The target is the ATP synthase epsilon chain from Candidatus Pelagibacterales.

Target sequence: MEDNFKLEIISPEKIIFSDDCTMVTLPSYEGDMSLLKHHISIITFLRPGIIKIQKNNGNFEEFLVQDGTVEYFNDSLVVLSSSVINIKNVLKEFLDNLNKDTQNRLMDKDISDHDRYTLNHKLEVIKEIRV

Starting antibody, heavy and light variable chains, each numbered from its own first residue: VH: EVQLVQSGPELKKPGASVKVSCKASGYLFTYFPINWVRQAPGQGLEWMGWIRARRGELTYADDFKGRFVFSLDTSVSTAYLQISSLKAEDTAVYYCERFGPGGNWGQGTLVTVSS VL: DIQVTQSPSSLSASVGDRVTITCITSTDIYIGLNWYQQKPGKVPKLLISGASLLQPGVPSRFSGSGSGTDFTLTISSLQPEDVATYYCLQIYSLPFTFGQGTKVEIK

Here is the predicted structure of the unmutated complex.
């Protein structure tokens, strides 16, 4: 008998996450709430915060949410949210956009030597963070 | 963009039936419940119940068990409210609403029951 | 069923006033309460979910607070466009239950 349950995180546009999990920690008003198999049936709400997921394979995932309704029935956990993103994707996209903007500014032919030095240093810092 | 478009106003006699439609677009229709809400003239909002295709969820509030039937046609992303044996007190605006964060309301359907 | 008692049933205030509306539930509903605004002749609109989460596009003068059984909607500085009837809805347990509504007017 497995100690897992199904988690689905769903936005209006798409299914964000769907997998078997052993534990899910949800951001609640008074602190984190952890759900495991055999939890009682509930309907409740998420506060802005991090959903922490321990998957059946032992790996972990984290999602940043701004809102959500939570339904737990029959070993199935459903999170409906209009604002949810995997933490890994937020950091990558942010850094990618910052790198792109910095490189575009370096393409300006009227850029001063000081600004070029500063922007090149910024690119090196971005590369170190991405590694 | 999420939209809920309801069928037009209905004028019915007591004892007749009516079927209100609520066509949804812009979201995963089967994953979100649809609430049905009634507002009689000059009155507040009443939660009638909800329905969702996924997991087969269906709940009616006590006052709406019997003559009120919710249904879905997922092939056209449409929710339905059917009211049978209409009474004068069924005169109201009937709203559909997508349950969940950022929820959206249909424009309402006025049903008038008059002799 | 969870009873929801909303007060006041109506109020009249001046532009710029702080307005508070209260919903009290018959049992502990944690934060499972939404606030809705219905302007005259319009469809209802979700303002606040989960007691305190302001919806996108809603002015920051609106705020919600409370947990358990006592909940408050606050308009920090009433504006003419805020004339509406406000409803709370408990969404903690089926069947869901609306409060009676609060009609807000400018005097």
């Amino acid at each position: 008998m497995e100690d897992n349950f199904k988690l689905e995180i769903i936005s209006p546009e798409k299914i964000i996450f769907s997998d078997d999990c052993t534990m899910v920690t949800l951001p609640s008003y008074e602190g984190d709430m952890s759900l495991l198999k055999h939890h009682i049936s509930i309907i409740t709400f998420l506060r802005p915060g991090i959903i922490k997921i321990q998957k059946n394979n032992g790996n972990f995932e984290e999602f940043l949410v701004q809102d959500g309704t939570v339904e737990y029935f029959n070993d199935s956990l459903v999170v409906l949210s209009s604002s949810v993103i995997n933490i890994k994707n937020v950091l990558k996209e942010f850094l990618d956009n910052l790198n792109k903007d910095t490189q575009n500014r370096l393409m300006d032919k009227d850029i001063s030597d000081h600004d070029r030095y500063t922007l090149n240093h910024k690119l090196e810092v971005i590369k170190e963070i991405r590694v | 963009e999420v939209q809920l478009v309801q069928s037009g106003p209905e004028l019915k006699k007591p004892g007749a039936s009516v079927k209100v439609s609520c066509k949804a677009s812009g979201y995963l229709f089967t994953y979100f419940p649809i609430n049905w809400v009634r507002q009689a003239p000059g009155q507040g909002l009443e939660w009638m119940g909800w329905i969702r295709a996924r997991r087969g969820e269906l709940t009616y509030a006590d006052d709406f068990k019997g003559r009120f039937v919710f249904s879905l046609d997922t092939s056209v992303s449409t929710a339905y409210l059917q009211i049978s044996s209409l009474k004068a007190e069924d005169t109201a605006v009937y709203y559909c609403e997508r349950f969940g964060p950022g929820g959206n309301w249909g424009q309402g359907t006025l049903v008038t029951v008059s002799s | 069923d969870i009873q929801v008692t909303q007060s006041p049933s109506s109020l009249s205030a001046s532009v710029g006033d702080r307005v508070t509306i209260t919903c009290i539930t018959s049992t502990d509903i944690y934060i499972g309460l939404n606030w809705y605004q219905q302007k005259p002749g319009k469809v209802p609109k979700l303002l606040i979910s989960g007691a305190s989460l302001l919806q996108p596009g809603v002015p920051s003068r609106f705020s919600g607070s409370g947990s358990g059984t006592d909940f408050t909607l606050t308009i920090s500085s009433l504006q003419p466009e805020d004339v509406a009837t406000y409803y709370c809805l408990q969404i903690y347990s089926l069947p869901f239950t609306f409060g009676q509504g609060t009609k807000v007017e400018i005097k």

The structures and binding effects described here are all computed, none was measured, and any of them could be wrong.

The first edit was heavy-chain R55Y, in CDR-H2. The starting antibody had no pose that could be trusted, so what Arg55 touched is unknown. With Tyr55, the design is predicted to bind more tightly, and it became the current lead. In its model, Tyr55 hydrogen-bonds to target Glu8 and packs against target Ser76 and Val78. A likely reason is that tyrosine suits a mixed patch like this one, since its ring can cover Val78 while its polar end meets Glu8.

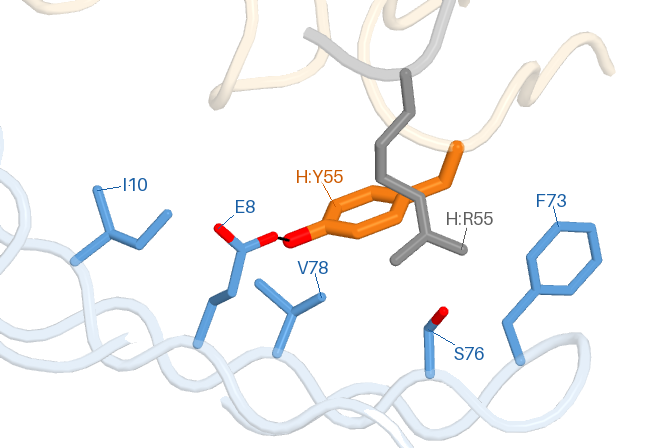
Heavy-chain R55Y, with the old side chain in gray, the new one in orange and target residues Glu8, Ile10, Phe73, Ser76 and Val78 in blue. Here and below, any dashes link polar atoms that lie close in one sampled model; only those that persist from model to model count as bonds in the text.

Next came light-chain S93T, in CDR-L3, made on the lead carrying Tyr55. Ser93 had no lasting contact with the target. The edited design is predicted to bind about as tightly as before, so the lead stayed as it was, with Ser93. Thr93 found no steady contact either. Elsewhere, heavy-chain Phe99 came to rest on target Thr69, while heavy-chain Tyr55 let go of target Ser76. An added methyl group that meets nothing on the target would be expected to change little.

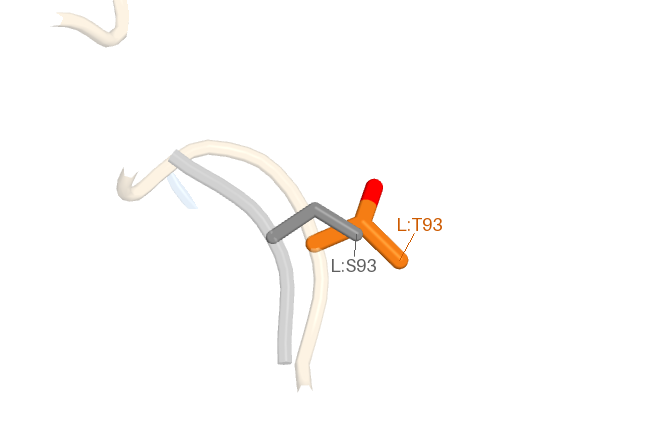
Light-chain S93T, where no target residue is close enough to be drawn.

The third design changed heavy-chain CDR-H3 with P101L. Pro101 already packed against target Leu80, Ser81 and Ser82. The edit is predicted to make the antibody bind more tightly, and Leu101 was carried forward. It kept all three of those contacts and added target Pro12. Heavy-chain Phe99 also packed on target Thr69, and the backbone of heavy-chain Gly100 hydrogen-bonded to the same residue. Leucine's longer, flexible, greasy side chain probably covers more of the nonpolar surface offered by Pro12 and Leu80 than proline could.

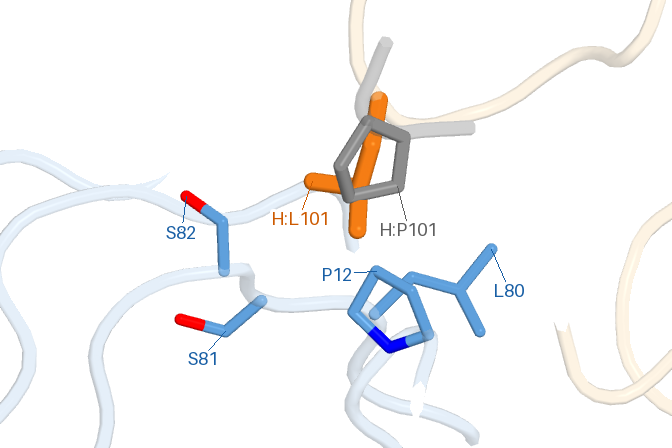
Heavy-chain P101L, shown with target residues Pro12, Leu80, Ser81 and Ser82.

Four light-chain edits were then made together: Y30G and G32S in CDR-L1, S49Y in the framework beside CDR-L2, and I91L in CDR-L3. Tyr30 had packed on target Glu30 and hydrogen-bonded to its backbone, and Gly32 had no steady contact. Ser49 and Ile91 both lay against target Phe45. The combination is predicted to bind more tightly, and all four edits joined the current lead. Gly30 made only slight contact with Glu30, whereas the side chain of Ser32 hydrogen-bonded to the backbone of target Ile43. Tyr49 and Leu91 still packed on Phe45. In the heavy chain, Phe99 gained contact with target Glu71 as Trp50 gave it up. The larger Tyr49 may shield Phe45 better than serine did, but the four edits were not separated, so none can be credited alone.

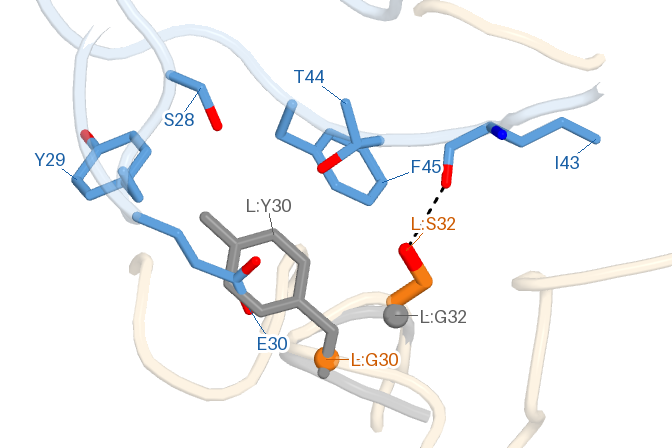
Light-chain Y30G and G32S, with target residues Ser28, Tyr29, Glu30, Ile43, Thr44 and Phe45.

Another set of four fell in the heavy chain: Y31F in CDR-H1, Y55Q and E57L in CDR-H2, and F99L in CDR-H3. In the lead, Tyr31 packed on target Ile10 and Ile15, and Tyr55 hydrogen-bonded to target Glu8 while packing on it and on Val78. Glu57 sat near target Glu71, a pairing of like charges, and Phe99 packed on Thr69 and Glu71. This design is predicted to bind much more weakly, and none of its edits was kept. Phe31 held both isoleucines, and Leu57 packed on target Phe73. Gln55, however, had only glancing contact with Glu8, Ser76 and Val78, and Leu99 lost Thr69 and Glu71 for a slight touch on Ile43. The loss of two aromatic rings, at 55 and 99, is a plausible cause, although the trial cannot divide the blame.

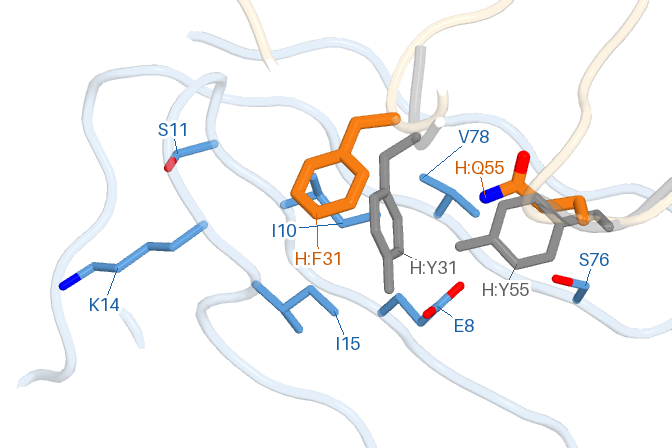
Heavy-chain Y31F and Y55Q, with target residues Glu8, Ile10, Ser11, Lys14, Ile15, Ser76 and Val78.

The next pair spanned both chains: heavy-chain L28V in CDR-H1 and light-chain Y92R in CDR-L3. Leu28 shared a backbone-to-backbone hydrogen bond with target Pro12 and packed on Glu13 and Lys14. Tyr92 only grazed target Ile43. Together the edits are predicted to give tighter binding, and both were carried forward. Val28 kept the backbone bond and the contact with Glu13 but not the one with Lys14, while heavy-chain Tyr31 now reached Glu13 and Lys14. Arg92 formed a salt bridge with target Glu30, packed on Ile42 and shared a backbone-to-backbone hydrogen bond with Ile43. The new pairing of opposite charges may well have helped, though L28V was never tested apart from it.

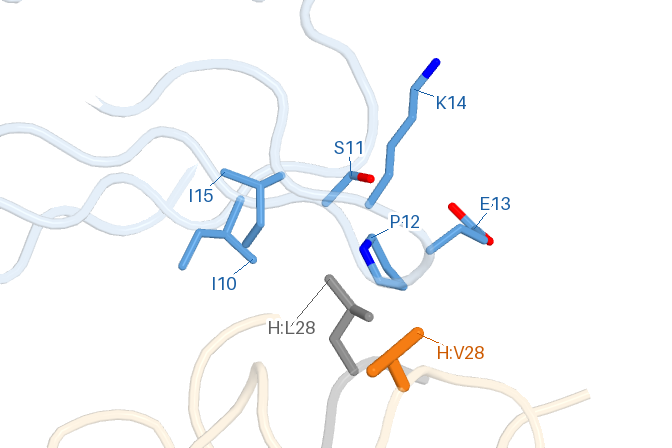
Heavy-chain L28V, with target residues Ile10, Ser11, Pro12, Glu13, Lys14 and Ile15.

Two light-chain edits followed, L53V in CDR-L2 and a second use of S93T in CDR-L3. Leu53 packed on target Tyr29 and His114, and Ser93 again had no steady contact. The pair is predicted to bind more tightly, which put Val53 and Thr93 into the current lead. Val53 stayed on Tyr29 but gave up His114, and Thr93 brushed target Ser41. These contacts do not explain the gain. S93T had made no clear difference on an earlier lead, which hints at L53V, but the surroundings had changed by then.

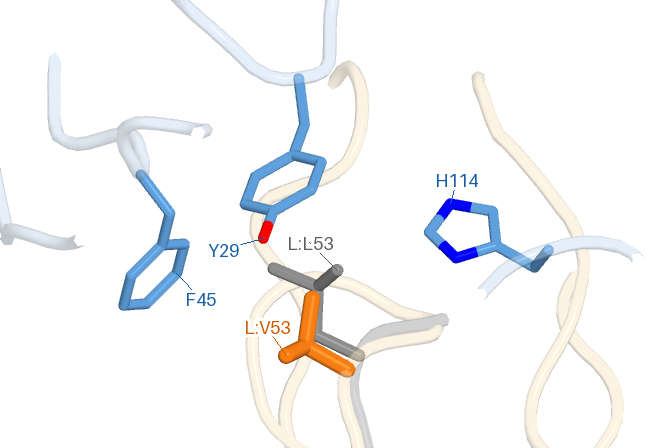
Light-chain L53V, with target residues Tyr29, Phe45 and His114.

Heavy-chain Y31S, in CDR-H1, was tried alone. Tyr31 in the lead packed on target Ile10, Glu13, Lys14 and Ile15. With serine there, the design is predicted to bind more weakly, so Tyr31 stayed. Ser31 touched only Ile10. The small side chain probably cannot span the patch that the tyrosine ring covers.

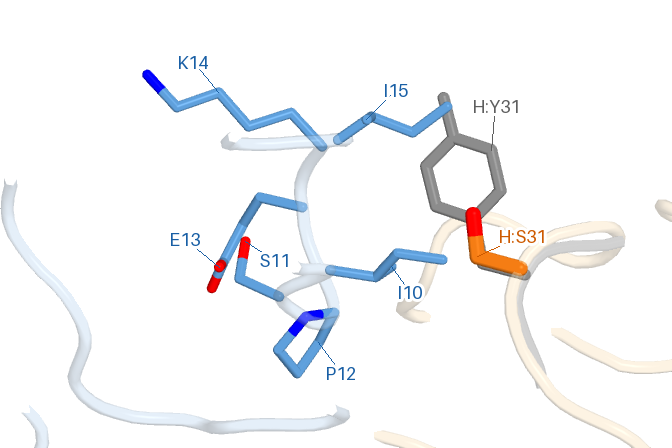
Heavy-chain Y31S, with target residues Ile10, Ser11, Pro12, Glu13, Lys14 and Ile15.

The same position was edited again as Y31E, this time with heavy-chain R52T in CDR-H2. Besides the contacts of Tyr31, the lead had a salt bridge from Arg52 to target Glu71, and Arg52 also packed on target Phe73. The double edit is predicted to bind much more weakly, and the lead was unchanged. No reliable pose came out of the modelling, so the new contacts cannot be described. On charge alone, Glu31 would face target Glu13 and Thr52 could not form the salt bridge to Glu71, but how much each mattered is unknown.

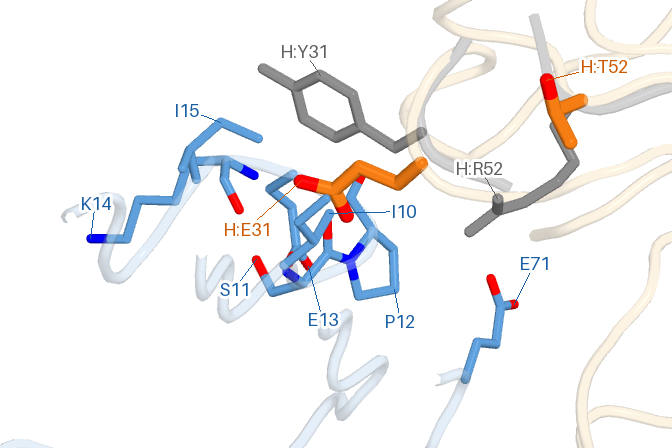
Heavy-chain Y31E and R52T, laid onto the earlier design's pose, with target residues Ile10, Ser11, Pro12, Glu13, Lys14, Ile15 and Glu71.

A third replacement at this position, heavy-chain Y31R, was also made alone, against the same four tyrosine contacts. It is predicted to bind much more weakly, and Tyr31 was retained. Arg31 still packed on target Ile10 and Ile15 but lost Glu13 and Lys14, and heavy-chain Tyr27 came away from target Pro12. One likely factor is that a positive charge is poorly placed near Lys14 and two isoleucines.

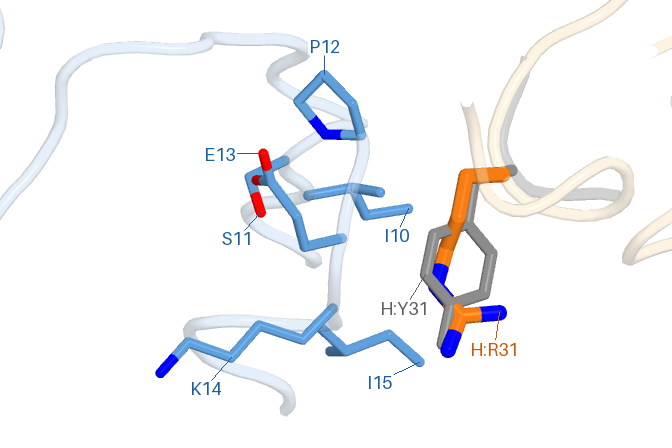
Heavy-chain Y31R, with target residues Ile10, Ser11, Pro12, Glu13, Lys14 and Ile15.

Four edits came next: heavy-chain R98P in CDR-H3, and light-chain G50K in CDR-L2 with R92G and T93L in CDR-L3. Arg98 merely grazed target Pro12, Gly50 grazed Phe45 and Thr93 grazed Ser41. Arg92 held its salt bridge to Glu30, along with its contacts to Ile42 and Ile43. This design is predicted to bind much more weakly and was set aside. Lys50 actually gained a good deal, including a salt bridge with target Asp67 and hydrogen bonds to Tyr29 and to the backbone of Leu46. Gly92 kept only faint contact with Ile42 and Ile43, Pro98 had no steady contact, and Leu93 was no better placed than Thr93. Losing the charge pair with Glu30 may have outweighed what Lys50 added, but the edits were not tested singly.

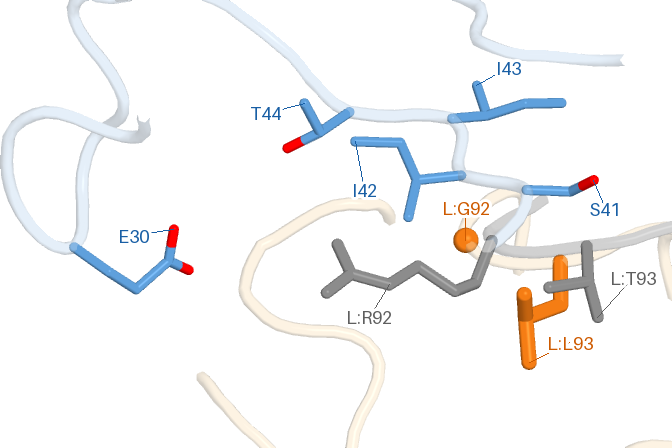
Light-chain R92G and T93L, with target residues Glu30, Ser41, Ile42, Ile43 and Thr44.

Light-chain G30D in CDR-L1 and L91I in CDR-L3 were paired. Gly30 barely met target Glu30, and Leu91 packed on target Phe45. The result is predicted to bind more weakly, and neither edit was adopted. Asp30 placed a second negative charge near Glu30, and light-chain Arg92 lost its salt bridge to that residue. Ile91 kept Phe45 and added Ile43, while light-chain Ile31 left Phe45. Repulsion between Asp30 and Glu30 is the simplest explanation, with the share due to L91I unknown.

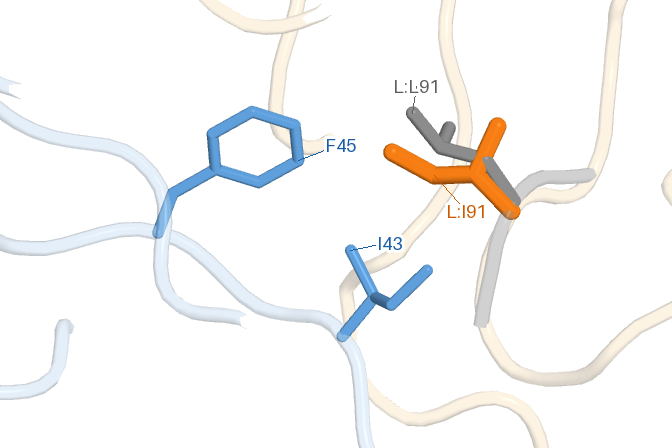
Light-chain L91I, with target residues Ile43 and Phe45.

Heavy-chain G100T in CDR-H3 was combined with light-chain F96S in CDR-L3. The backbone of Gly100 hydrogen-bonded to target Thr69, and Phe96 packed on target Ile43. The pair is predicted to bind more weakly, so the lead kept both original residues. Neither Thr100 nor Ser96 had a steady contact, and the backbone bond between heavy-chain Val28 and target Pro12 was lost as well. Small, polar Ser96 would be expected to cover Ile43 poorly, but the effects of the two edits remain entangled.

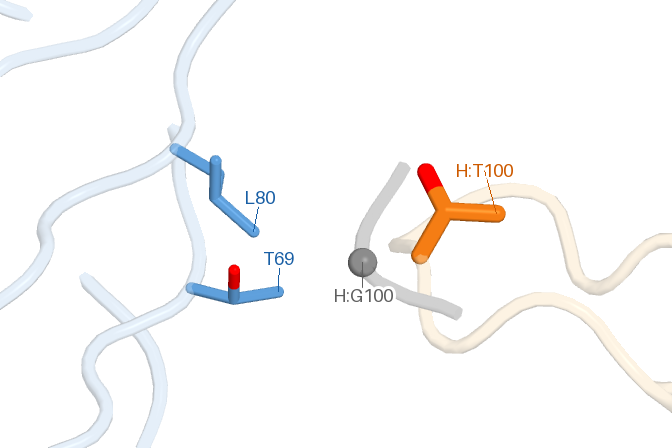
Heavy-chain G100T, with target residues Thr69 and Leu80.

Light-chain S32A, in CDR-L1, tested one hydrogen bond by itself, the one from the side chain of Ser32 to the backbone of target Ile43. The design is predicted to bind about as tightly as the lead, which was left unchanged. Ala32 only skimmed Ile43 and Phe45, and light-chain Arg92 lost its backbone bond with Ile43. Alanine cannot replace the side-chain hydrogen bond, so that bond seems to add little here.

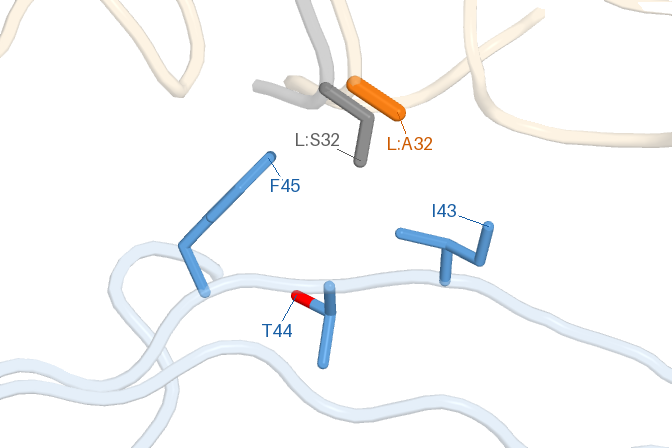
Light-chain S32A, with target residues Ile43, Thr44 and Phe45.

The last design joined two heavy-chain CDR-H1 edits, Y27L and P33Y. Tyr27 packed on target Pro12, and Pro33 lightly touched Glu71 and Leu80. It is predicted to bind much more weakly, and neither edit was kept. Tyr33 did gain a hydrogen bond to Glu71 and packed on it, but Leu27 hardly touched Pro12. Heavy-chain Phe32 also lost Ser11, Tyr55 lost Val78, and Gly100 lost its backbone bond to Thr69. The bulkier Tyr33 may have disturbed its neighbors, at a cost greater than its new bond repaid.

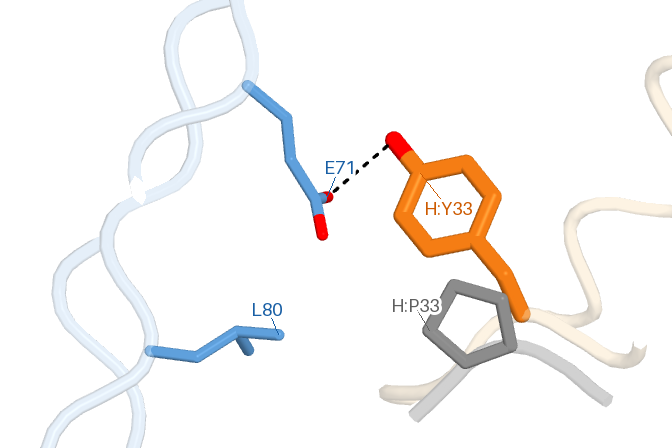
Heavy-chain P33Y, with target residues Glu71 and Leu80.

The best design overall is therefore the lead that took in L53V and S93T, and it is predicted to bind far more tightly than the starting antibody.

Final antibody, heavy and light variable chains: VH: EVQLVQSGPELKKPGASVKVSCKASGYVFTYFPINWVRQAPGQGLEWMGWIRARYGELTYADDFKGRFVFSLDTSVSTAYLQISSLKAEDTAVYYCERFGLGGNWGQGTLVTVSS VL: DIQVTQSPSSLSASVGDRVTITCITSTDIGISLNWYQQKPGKVPKLLIYGASVLQPGVPSRFSGSGSGTDFTLTISSLQPEDVATYYCLQLRTLPFTFGQGTKVEIK

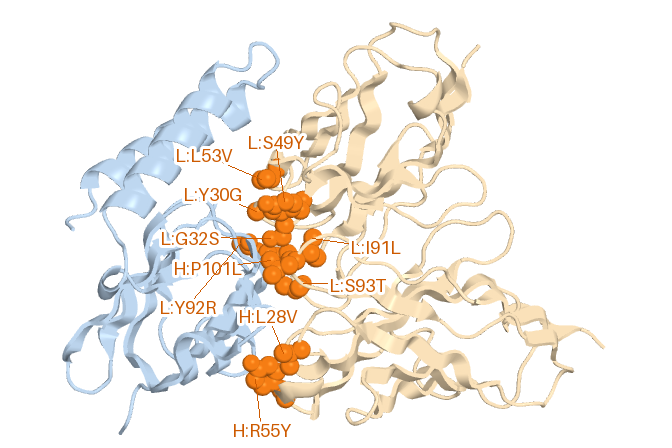
The whole final complex, with the target in pale blue, the binder in pale orange and the side chains that differ from the start as orange spheres.

The predictions favor a binder that covers this target's greasy patches and answers its acidic residues with positive charge or hydrogen bonds. In the heavy chain, position 31 has the clearest evidence. Tyrosine spans Ile10, Glu13, Lys14 and Ile15, and serine and arginine were each worse when tried alone. Phenylalanine kept the isoleucine contacts but was tested only within a losing group. Position 55 favors tyrosine, which reaches Glu8 and Val78, and position 101 favors leucine against Pro12 and Leu80. An aromatic residue at 99 and glycine at 100 look worth keeping, though their replacements were tested only in combination. Arg52 and Arg54 form salt bridges with Glu71 and Glu8. Only Arg52 was ever replaced, and that was alongside Y31E.

In the light chain, Arg92 pairs with Glu30, and designs that lost this pairing did worse, always with other edits present. Tyr49 and Leu91 cover Phe45, and Phe96 covers Ile43, so large nonpolar or aromatic side chains seem right there. Position 32 tolerates either serine or alanine.

The main things to avoid are a negative charge near Glu30, a charged or very small residue at heavy-chain 31, and bulk at heavy-chain 33, with the first and last of these resting on paired edits. New contacts are no guarantee either, since Lys50 and Tyr33 both gained them in designs predicted to bind much more weakly.